The target was a (S)-ureidoglycine aminohydrolase cupin domain-containing protein from Mesangiospermae.

Target sequence: MATTSTPQPDSSSNLSITVESNPSDSRLSELGIQSWPKWGCPPGKYMLKFEAEETCYLVKGKVKVYPKGSSEYVEFGAGDLVTIPQGLSCTWDVTVSIDKHYKFASSSSS

Starting minibinder: QPLYYMGQKRVPVGPDDPVRLRLFDEDDDEVLYAHIPYLDDGTLPESGVEEVTDENGNVIAIVNYQAARDGNTYDIQYYYRRQ

Predicted structure:
């Protein structure tokens, strides 16, 4: 596969959030979600920068995530499996308290 | 709706260096840190609240953190509000 390195269109600003809504129980089991640490926060607006890629699964919550400099947002909530790329600066507008499992990307291999 | 900041940090298991949480500050160039104390057994608390004070003892930030062990690292997520 000589040209398999061509990943995506729109490569100029590639920090994007992926959302997988309501993944199957087998998908969650394969990921090992139950062994991931839990985290939560109350409603509010949170400014943050992701220094490491994070994958999280929301048990509770509702949030709109606005990448820095954008009026557009990615919305997700309970039942969603979300991956946030390393280096993203954003604002989280949390309207329902978050209760999530999360995992940071590992330096040794995740 | 309250405005918070959120951060994350990964540190090796073990008390080789003090654990400092950087507090983002867009209003000035001063960098603030909250310090998580190691427990007597050399581990981090699972959660806690740390107050950051200025030279006069005024609380200028309140940090809520949660730390979880993941193999040979601690994964820390925290949020804070500046006073």
């Amino acid at each position: 596969m000589a040209t398999t390195s061509t990943p995506q269109p729109d490569s100029s600003s590639n920090l994007s959030i992926t959302v997988e809504s309501n993944p199957s129980d087998s998908r969650l089991s394969e990921l090992g979600i139950q062994s991931w640490p839990k985290w939560g926060c109350p409603p509010g607006k949170y400014m943050l920068k992701f220094e490491a890629e994070e994958t999280c699964y929301l048990v509770k919550g509702k949030v709109k995530v606005y990448p820095k400099g954008s009026s557009e947002y990615v919305e997700f909530g309970a039942g969603d499996l979300v991956t946030i790329p390393q280096g993203l600066s954003c604002t989280w507008d949390v309207t329902v308290s978050i209760d999530k499992h999360y995992k940071f990307a590992s330096s040794s291999s995740s | 709706q309250p405005l918070y900041y959120m951060g994350q940090k990964r540190v090796p298991v073990g008390p080789d260096d003090p654990v400092r949480l950087r507090l983002f500050d867009e209003d000035d160039d001063e960098v603030l840190y909250a310090h998580i104390p190691y427990l007597d057994d050399g581990t981090l608390p699972e959660s806690g609240v740390e107050e950051v004070t200025d030279e006069n003892g005024n609380v200028i930030a309140i940090v809520n953190y949660q730390a979880a062990r993941d193999g040979n690292t601690y994964d820390i997520q925290y949020y804070y509000r500046r006073q």

Every structure and binding outcome here was predicted by computation, not measured.

## Round 1: L3M

The L3M variant was built from the starting design, the first baseline, and was predicted to bind about as well. In the binder's first strand, Met3 lay against the target's Lys45 and Met47, just as Leu3 had. Either nonpolar side chain apparently served, and leucine stayed.

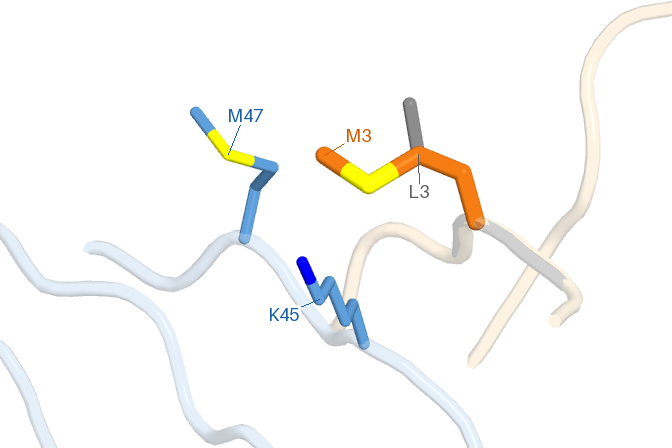
L3M beside target Lys45 and Met47, with the old side chain gray, the new one orange and target residues blue. In every panel, a dashed line is a polar contact in that particular model; a bond that most other predictions lack is treated as absent in the text.

## Round 2: Q1D

For Q1D, the predicted binding verdict was neutral. Gln1, at the binder's tip, had touched target Gly44 and hydrogen-bonded to target Asp93, whereas Asp1 found no lasting partner. Those terminal contacts probably contributed little, and the baseline was unchanged.

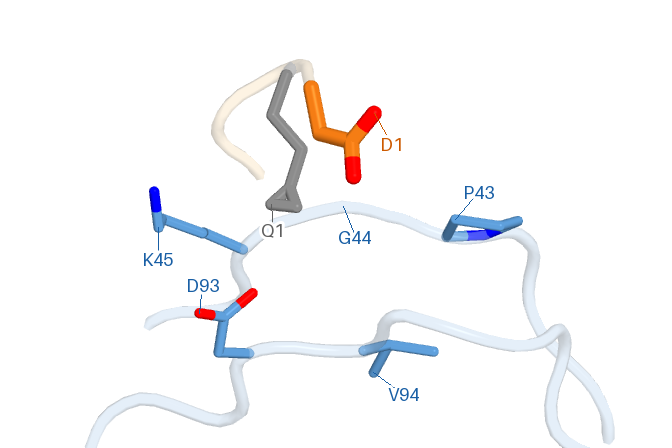
Q1D near target Gly44, Lys45 and Asp93.

## Round 3: A68D

With A68D, predicted affinity fell below the baseline's. Ala68, in the binder's fifth strand, had rested on target Pro37, and the variant could not be placed reliably. A carboxylate may be a poor neighbor for a nonpolar proline ring, though no trustworthy structure confirmed this. Alanine was kept.

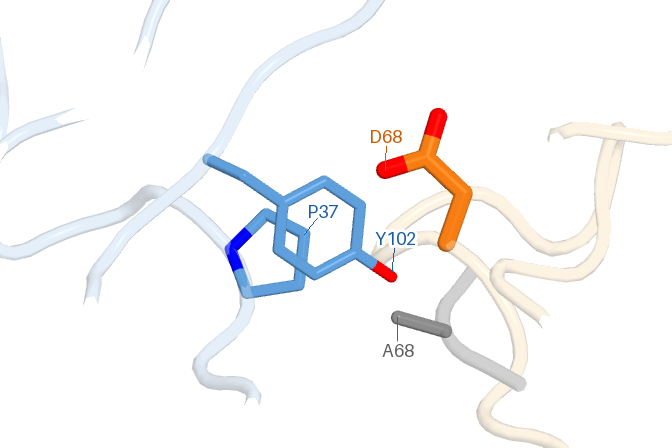
A68D laid onto the baseline's pose, with target Pro37 and Tyr102.

## Round 4: Y79F

When Y79F was examined, predicted binding was greatly diminished. Tyr79, in the binder's sixth strand, had nestled among the target's Trp39, Cys41, Pro42 and Tyr46. Phenylalanine keeps the ring and removes only the hydroxyl, which suggested that this group mattered. However, no hydrogen bond to the target had been identified for it, and the variant's placement was uncertain, so the reason remained open. Tyrosine stayed.

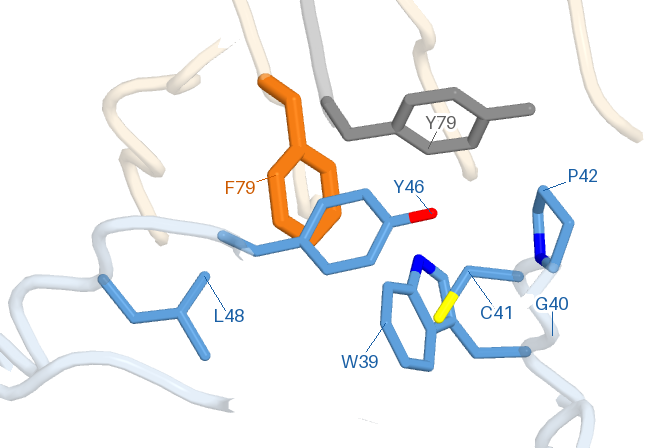
Y79F among target Trp39, Cys41, Pro42 and Tyr46.

## Round 5: E26Y

The E26Y variant, built from the baseline, was the weaker binder in prediction and was dropped. Glu26, in a binder loop, had only grazed target Met47, and the variant had no dependable docking position. So marginal a contact did not explain the loss.

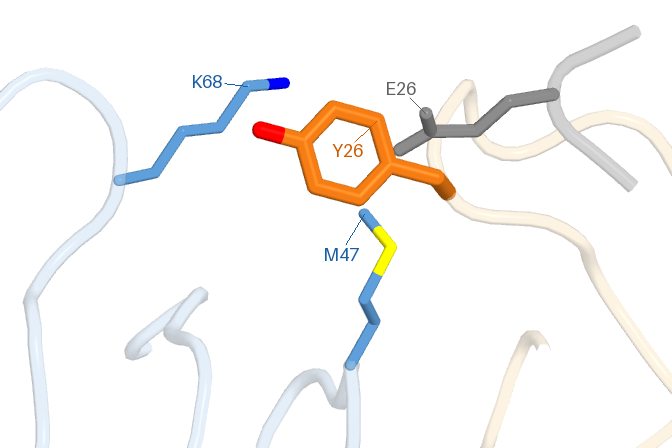
E26Y laid onto the baseline's pose, with target Met47 and Lys68.

## Round 6: E26L

For E26L, the computed verdict was neutral. The binder's Leu26 made fuller contact with target Met47 than glutamate had, as suits two nonpolar side chains. That plausible new contact brought no evident advantage, and Glu26 remained.

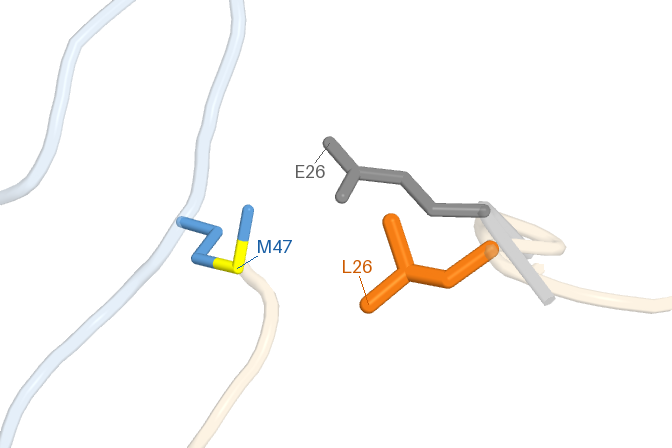
E26L beside target Met47.

## Round 7: Q8N

With Q8N, predicted affinity rose greatly. Gln8, in the binder's first strand, had touched the target's Phe50 and Phe104 and hydrogen-bonded to the backbone of its Glu51 and Ala52. Asn8, shorter by a methylene group, kept these interactions. It also leaned on target Ala52, hydrogen-bonded to target Glu54, and paired backbone to backbone with target Lys49 and Glu51.

Nearby, binder Met6 gained a backbone bond to target Lys49 and contact with target Trp92, and binder Lys9 met target Glu51. Binder Gln1 and Gln77 lost touch with target Gly44 and Phe104, respectively. The shorter amide probably let the two proteins' strands draw together and extend their sheet-like pairing. This variant became the baseline.

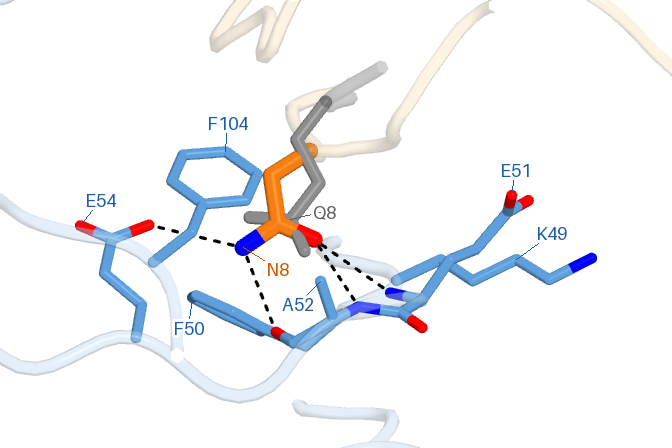
Q8N with target Lys49, Phe50, Glu51, Ala52, Glu54 and Phe104.

## Round 8: P2A/V63I

When P2A/V63I was examined, modeled binding was greatly diminished. The binder docked differently. Its Pro2 had shared a backbone hydrogen bond with target Lys45, but Ala2 merely brushed target Met47. Binder position 63, in the fifth strand, had no stable target contact before or after. Lost proline rigidity or altered packing within the binder could have been responsible, but the mutations were not tried separately. Neither was kept.

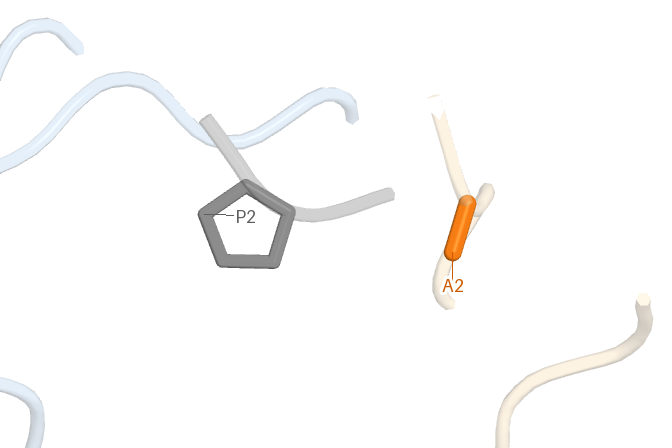
P2A, with the old binder laid onto the new pose.

## Round 9: Q77K

The Q77K variant was built from the baseline and predicted to be much the weaker binder. Gln77, in the binder's sixth strand, had lain against the target's Trp39 and Tyr102 and hydrogen-bonded to its Glu54 and Lys100. Lys77 kept the aromatic contacts, added target Phe104 and formed a salt bridge with Glu54, but brought its positive charge close to Lys100. Binder Met6 also lost its hold on target Lys49 and Trp92. A neutral amide, able to donate and accept hydrogen bonds, probably suited these oppositely charged neighbors better. Glutamine stayed.

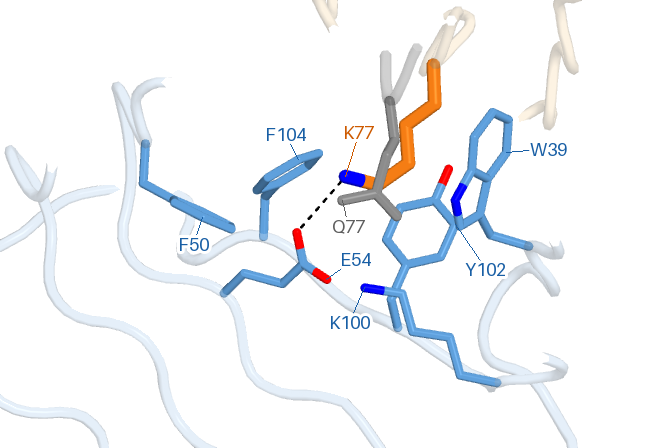
Q77K with target Trp39, Glu54, Lys100, Tyr102 and Phe104.

## Round 10: N64Y

For N64Y, the predicted verdict was strongly unfavorable. In this baseline, Asn64 of the binder's fifth strand touched target Trp39 and hydrogen-bonded to target Tyr102 and the backbone of target Lys38. Tyr64 retained only the Trp39 contact, and the binder's first three residues came away from target Lys45. The large ring may have shifted the binder as well as removing polar bonds. It was rejected.

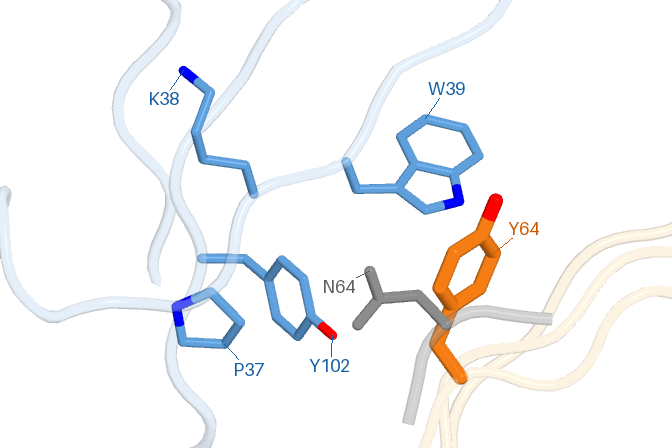
N64Y with target Pro37, Lys38, Trp39 and Tyr102.

## Round 11: N64G

With N64G, predicted affinity was lowered, though less severely than with tyrosine. Gly64 made no lasting target contact, binder Gln1 and Pro2 let go of target Lys45, and binder Met6 left target Trp92. New contacts from binder Glu26 and Asp28, to target Met47 and Lys49 respectively, did not compensate. Since both enlarging and removing the side chain hurt, asparagine's hydrogen bonding probably mattered, and it was retained.

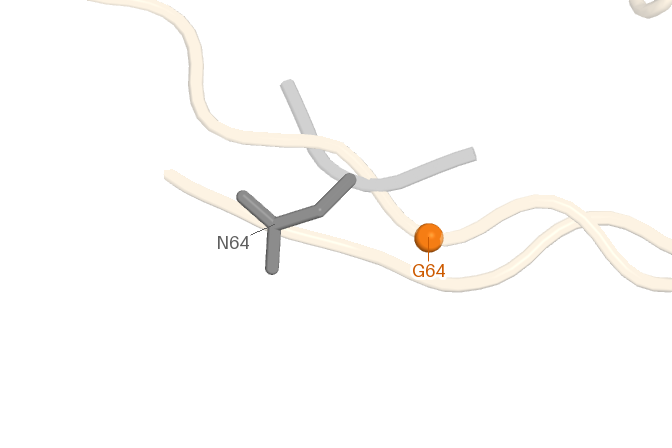
N64G, with the old binder laid onto the new pose.

## Round 12: Y5W

When Y5W was examined, predicted binding was enhanced. Tyr5, in the binder's first strand, had covered target Met47, while Trp5 reached target Lys49 as well. Binder Asp28 gained a salt bridge to that lysine, although binder Gln1 slipped off target Lys45. Alternate residues of a strand point the same way, so the broader indole could plausibly span both the methionine and the lysine's hydrocarbon stem. Y5W joined Q8N in the baseline.

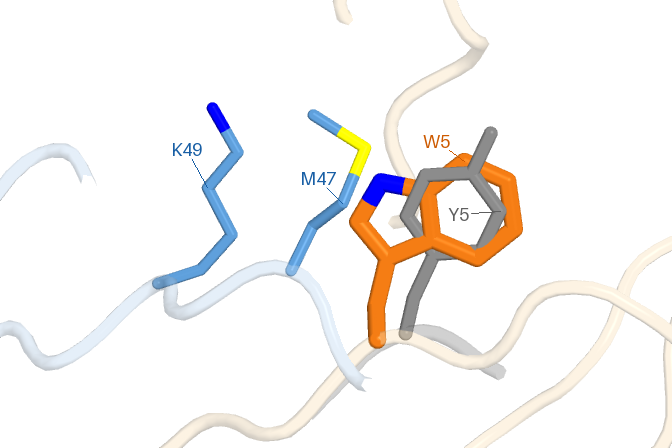
Y5W beside target Met47 and Lys49.

## Round 13: N8S

The N8S variant, built from the new baseline, was a far weaker predicted binder. The binder's Ser8 touched only target Phe104, giving up asparagine's hydrogen bonds to the target's Glu51, Ala52 and Glu54. Binder Tyr4, Trp5 and Met6 also lost contacts. Serine was probably too short to reproduce the amide's network, and Asn8 stayed.

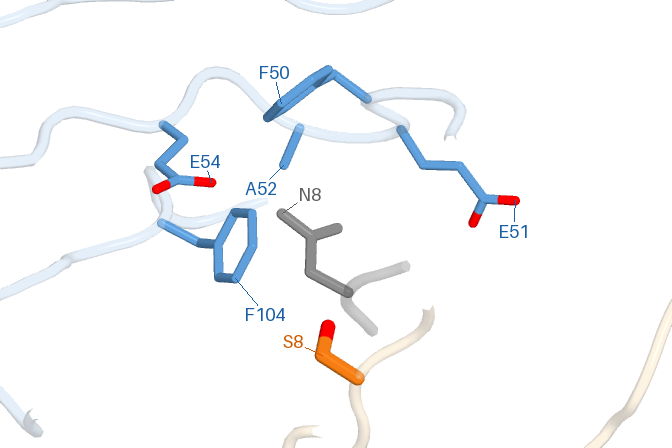
N8S with target Phe50, Glu51, Ala52, Glu54 and Phe104.

## Round 14: H35E/D75M

For H35E/D75M, the computed binding verdict was favorable. Asp75, in the binder's sixth strand, had touched only target Phe104, whereas Met75 settled against the target's Pro37, Tyr102, Lys103 and Phe104. Binder Gln77 regained contact with Phe104, and binder Asp28 added a salt bridge to target Lys68. Position 35, in the binder's third strand, had no persistent target contact with either side chain.

A flexible, nonpolar methionine on this ring-rich patch was the likelier explanation, but the added negative charge of Glu35 could also have contributed, and neither mutation was tested alone. Both entered the baseline.

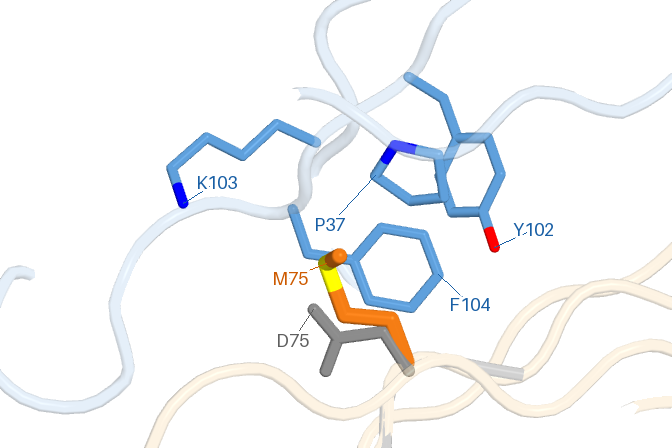
D75M with target Pro37, Tyr102, Lys103 and Phe104.

## Round 15: F24Y

With F24Y, expected affinity was lowered. Either ring, in the binder's second strand, lay against target Lys49, but the variant lost the salt bridge between binder Asp28 and target Lys68. The hydroxyl may have disturbed the adjoining loop, since the direct contact offered no explanation. Phe24 was kept.

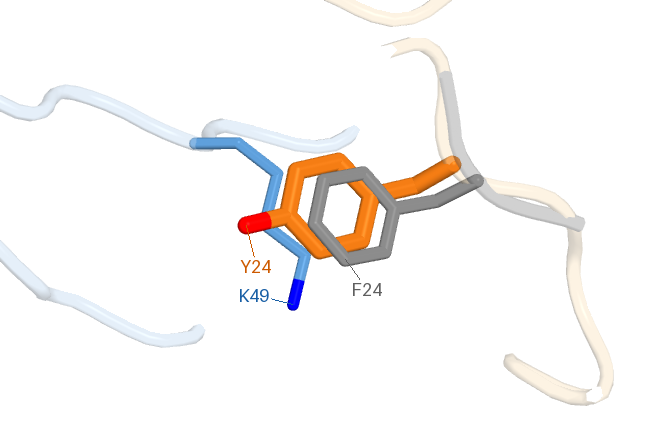
F24Y beside target Lys49.

## Round 16: I76V

When I76V was examined, predicted binding was essentially unaffected. Both residues, in the binder's sixth strand, only skimmed target Phe104, so trimming a carbon presumably cost the interface little. The baseline kept isoleucine.

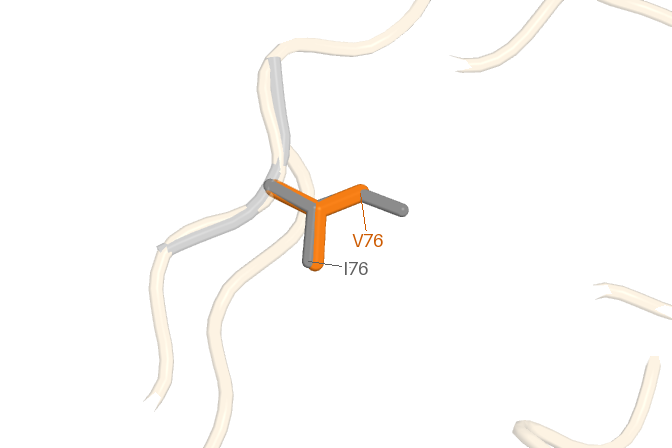
Close-up of I76V in the binder.

## Round 17: G7N

The G7N variant was built from the baseline and predicted to bind far more weakly. Gly7, in the binder's first strand, had lightly touched target Lys49 and Phe50. Asn7 pressed against Lys49, while binder Trp5 lost contact with that lysine. Glycine may have left room for the tryptophan and lysine to meet, or allowed a backbone shape that asparagine disfavored. It was retained.

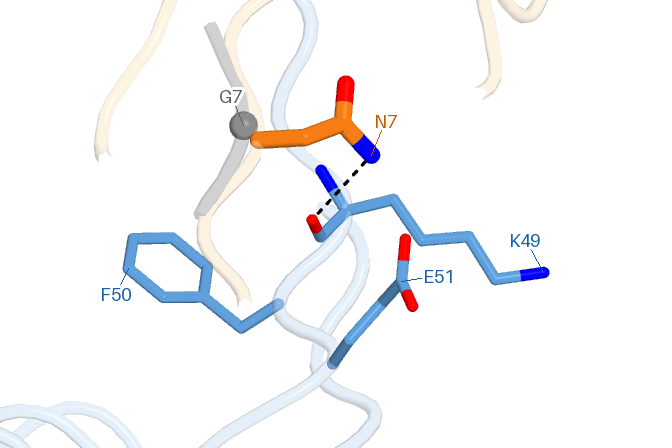
G7N with target Lys49, Phe50 and Glu51.

## Round 18: N8H/D28E

For N8H/D28E, the predicted verdict was strongly unfavorable. The binder's His8 still touched target Phe104 and bonded to the backbone of target Glu51, but lost asparagine's interactions with the target's Phe50, Ala52 and Glu54. In the binder loop, Glu28 lacked the salt bridges that Asp28 had made to target Lys49 and Lys68. Binder Trp5 and Met6 also lost their links to Lys49. Either the bulkier ring or the longer acid could have done the damage, and both were discarded.

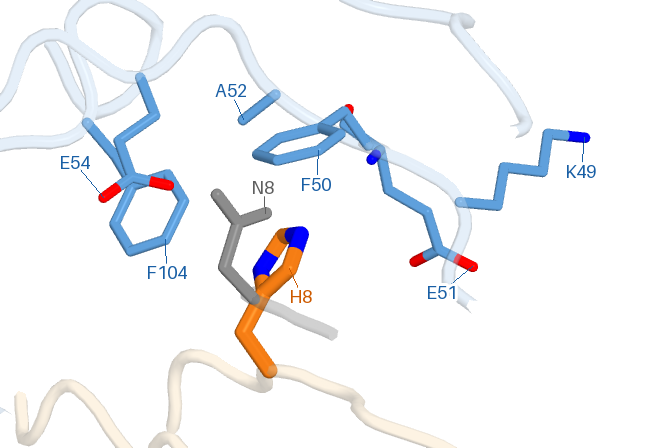
N8H with target Lys49, Phe50, Glu51, Ala52, Glu54 and Phe104.

## Round 19: N8D

With N8D, predicted affinity fell sharply. The binder's Asp8, nearly identical to asparagine in shape, retained bonds to the backbone of target Glu51 and Ala52. However, it lost the main-chain pairing with Glu51 and the hydrogen bond to target Glu54, and put a negative charge near the Glu51 side chain. Binder Lys9 also parted from Glu51. Charge repulsion and the missing amide donor were the likely causes, and Asn8 stayed.

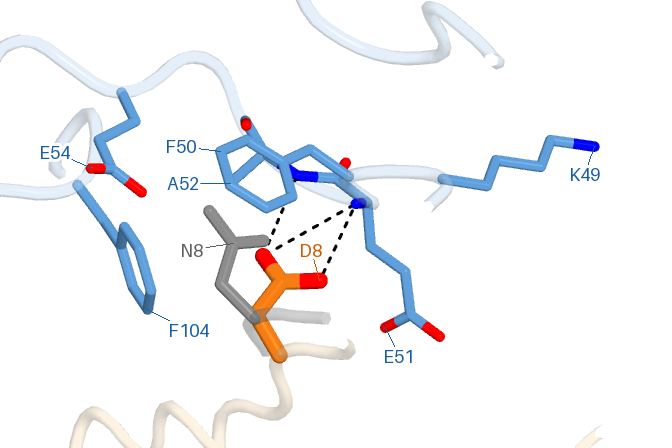
N8D with target Lys49, Phe50, Glu51, Ala52, Glu54 and Phe104.

## The final design

The best design was that of round 14, carrying Y5W/Q8N/H35E/D75M. It was predicted to bind far better than the starting design, and its interface was modeled with confidence.

Final sequence: QPLYWMGNKRVPVGPDDPVRLRLFDEDDDEVLYAEIPYLDDGTLPESGVEEVTDENGNVIAIVNYQAARDGNTYMIQYYYRRQ

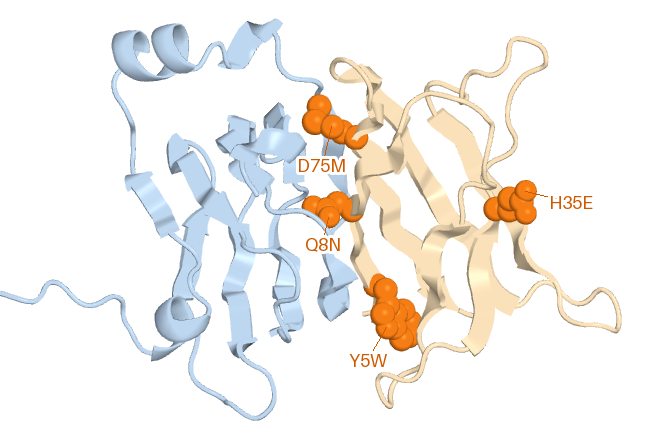
The final complex, with the target pale blue, the binder pale orange and the side chains of Y5W/Q8N/H35E/D75M as orange spheres.

## What this target wanted

The predictions favored a binder whose residues 2 to 8 paired, backbone to backbone, with the target from Lys45 to Glu51. Binder position 8 needed a short, neutral amide: asparagine far outperformed glutamine, serine and aspartate. Tryptophan at 5 covered target Met47 and Lys49, methionine at 6 reached a nonpolar patch including target Leu48 and Trp92, and glycine was preferred to asparagine at 7. Binder Phe24 and Asp28 also engaged Lys49.

On the target's aromatic surface around Trp39, Tyr102 and Phe104, the predictions favored the binder's Tyr79 with its hydroxyl, a neutral Gln77 and a small Ala68, along with a nonpolar Met75 that was tested only together with Glu35. Asparagine was also preferred at binder position 64, although in the final model its former target partners were engaged by binder Gln66.

Binder positions 1, 3 and 76 tolerated the mutations tried, and position 26 accepted leucine but not tyrosine. The predictions argued against placing a charge beside a like charge, as at binder positions 8 and 77, or an acid against target Pro37. They also disfavored the P2A/V63I and N8H/D28E pairs, and changes as small as adding a hydroxyl to binder Phe24 or removing one from Tyr79.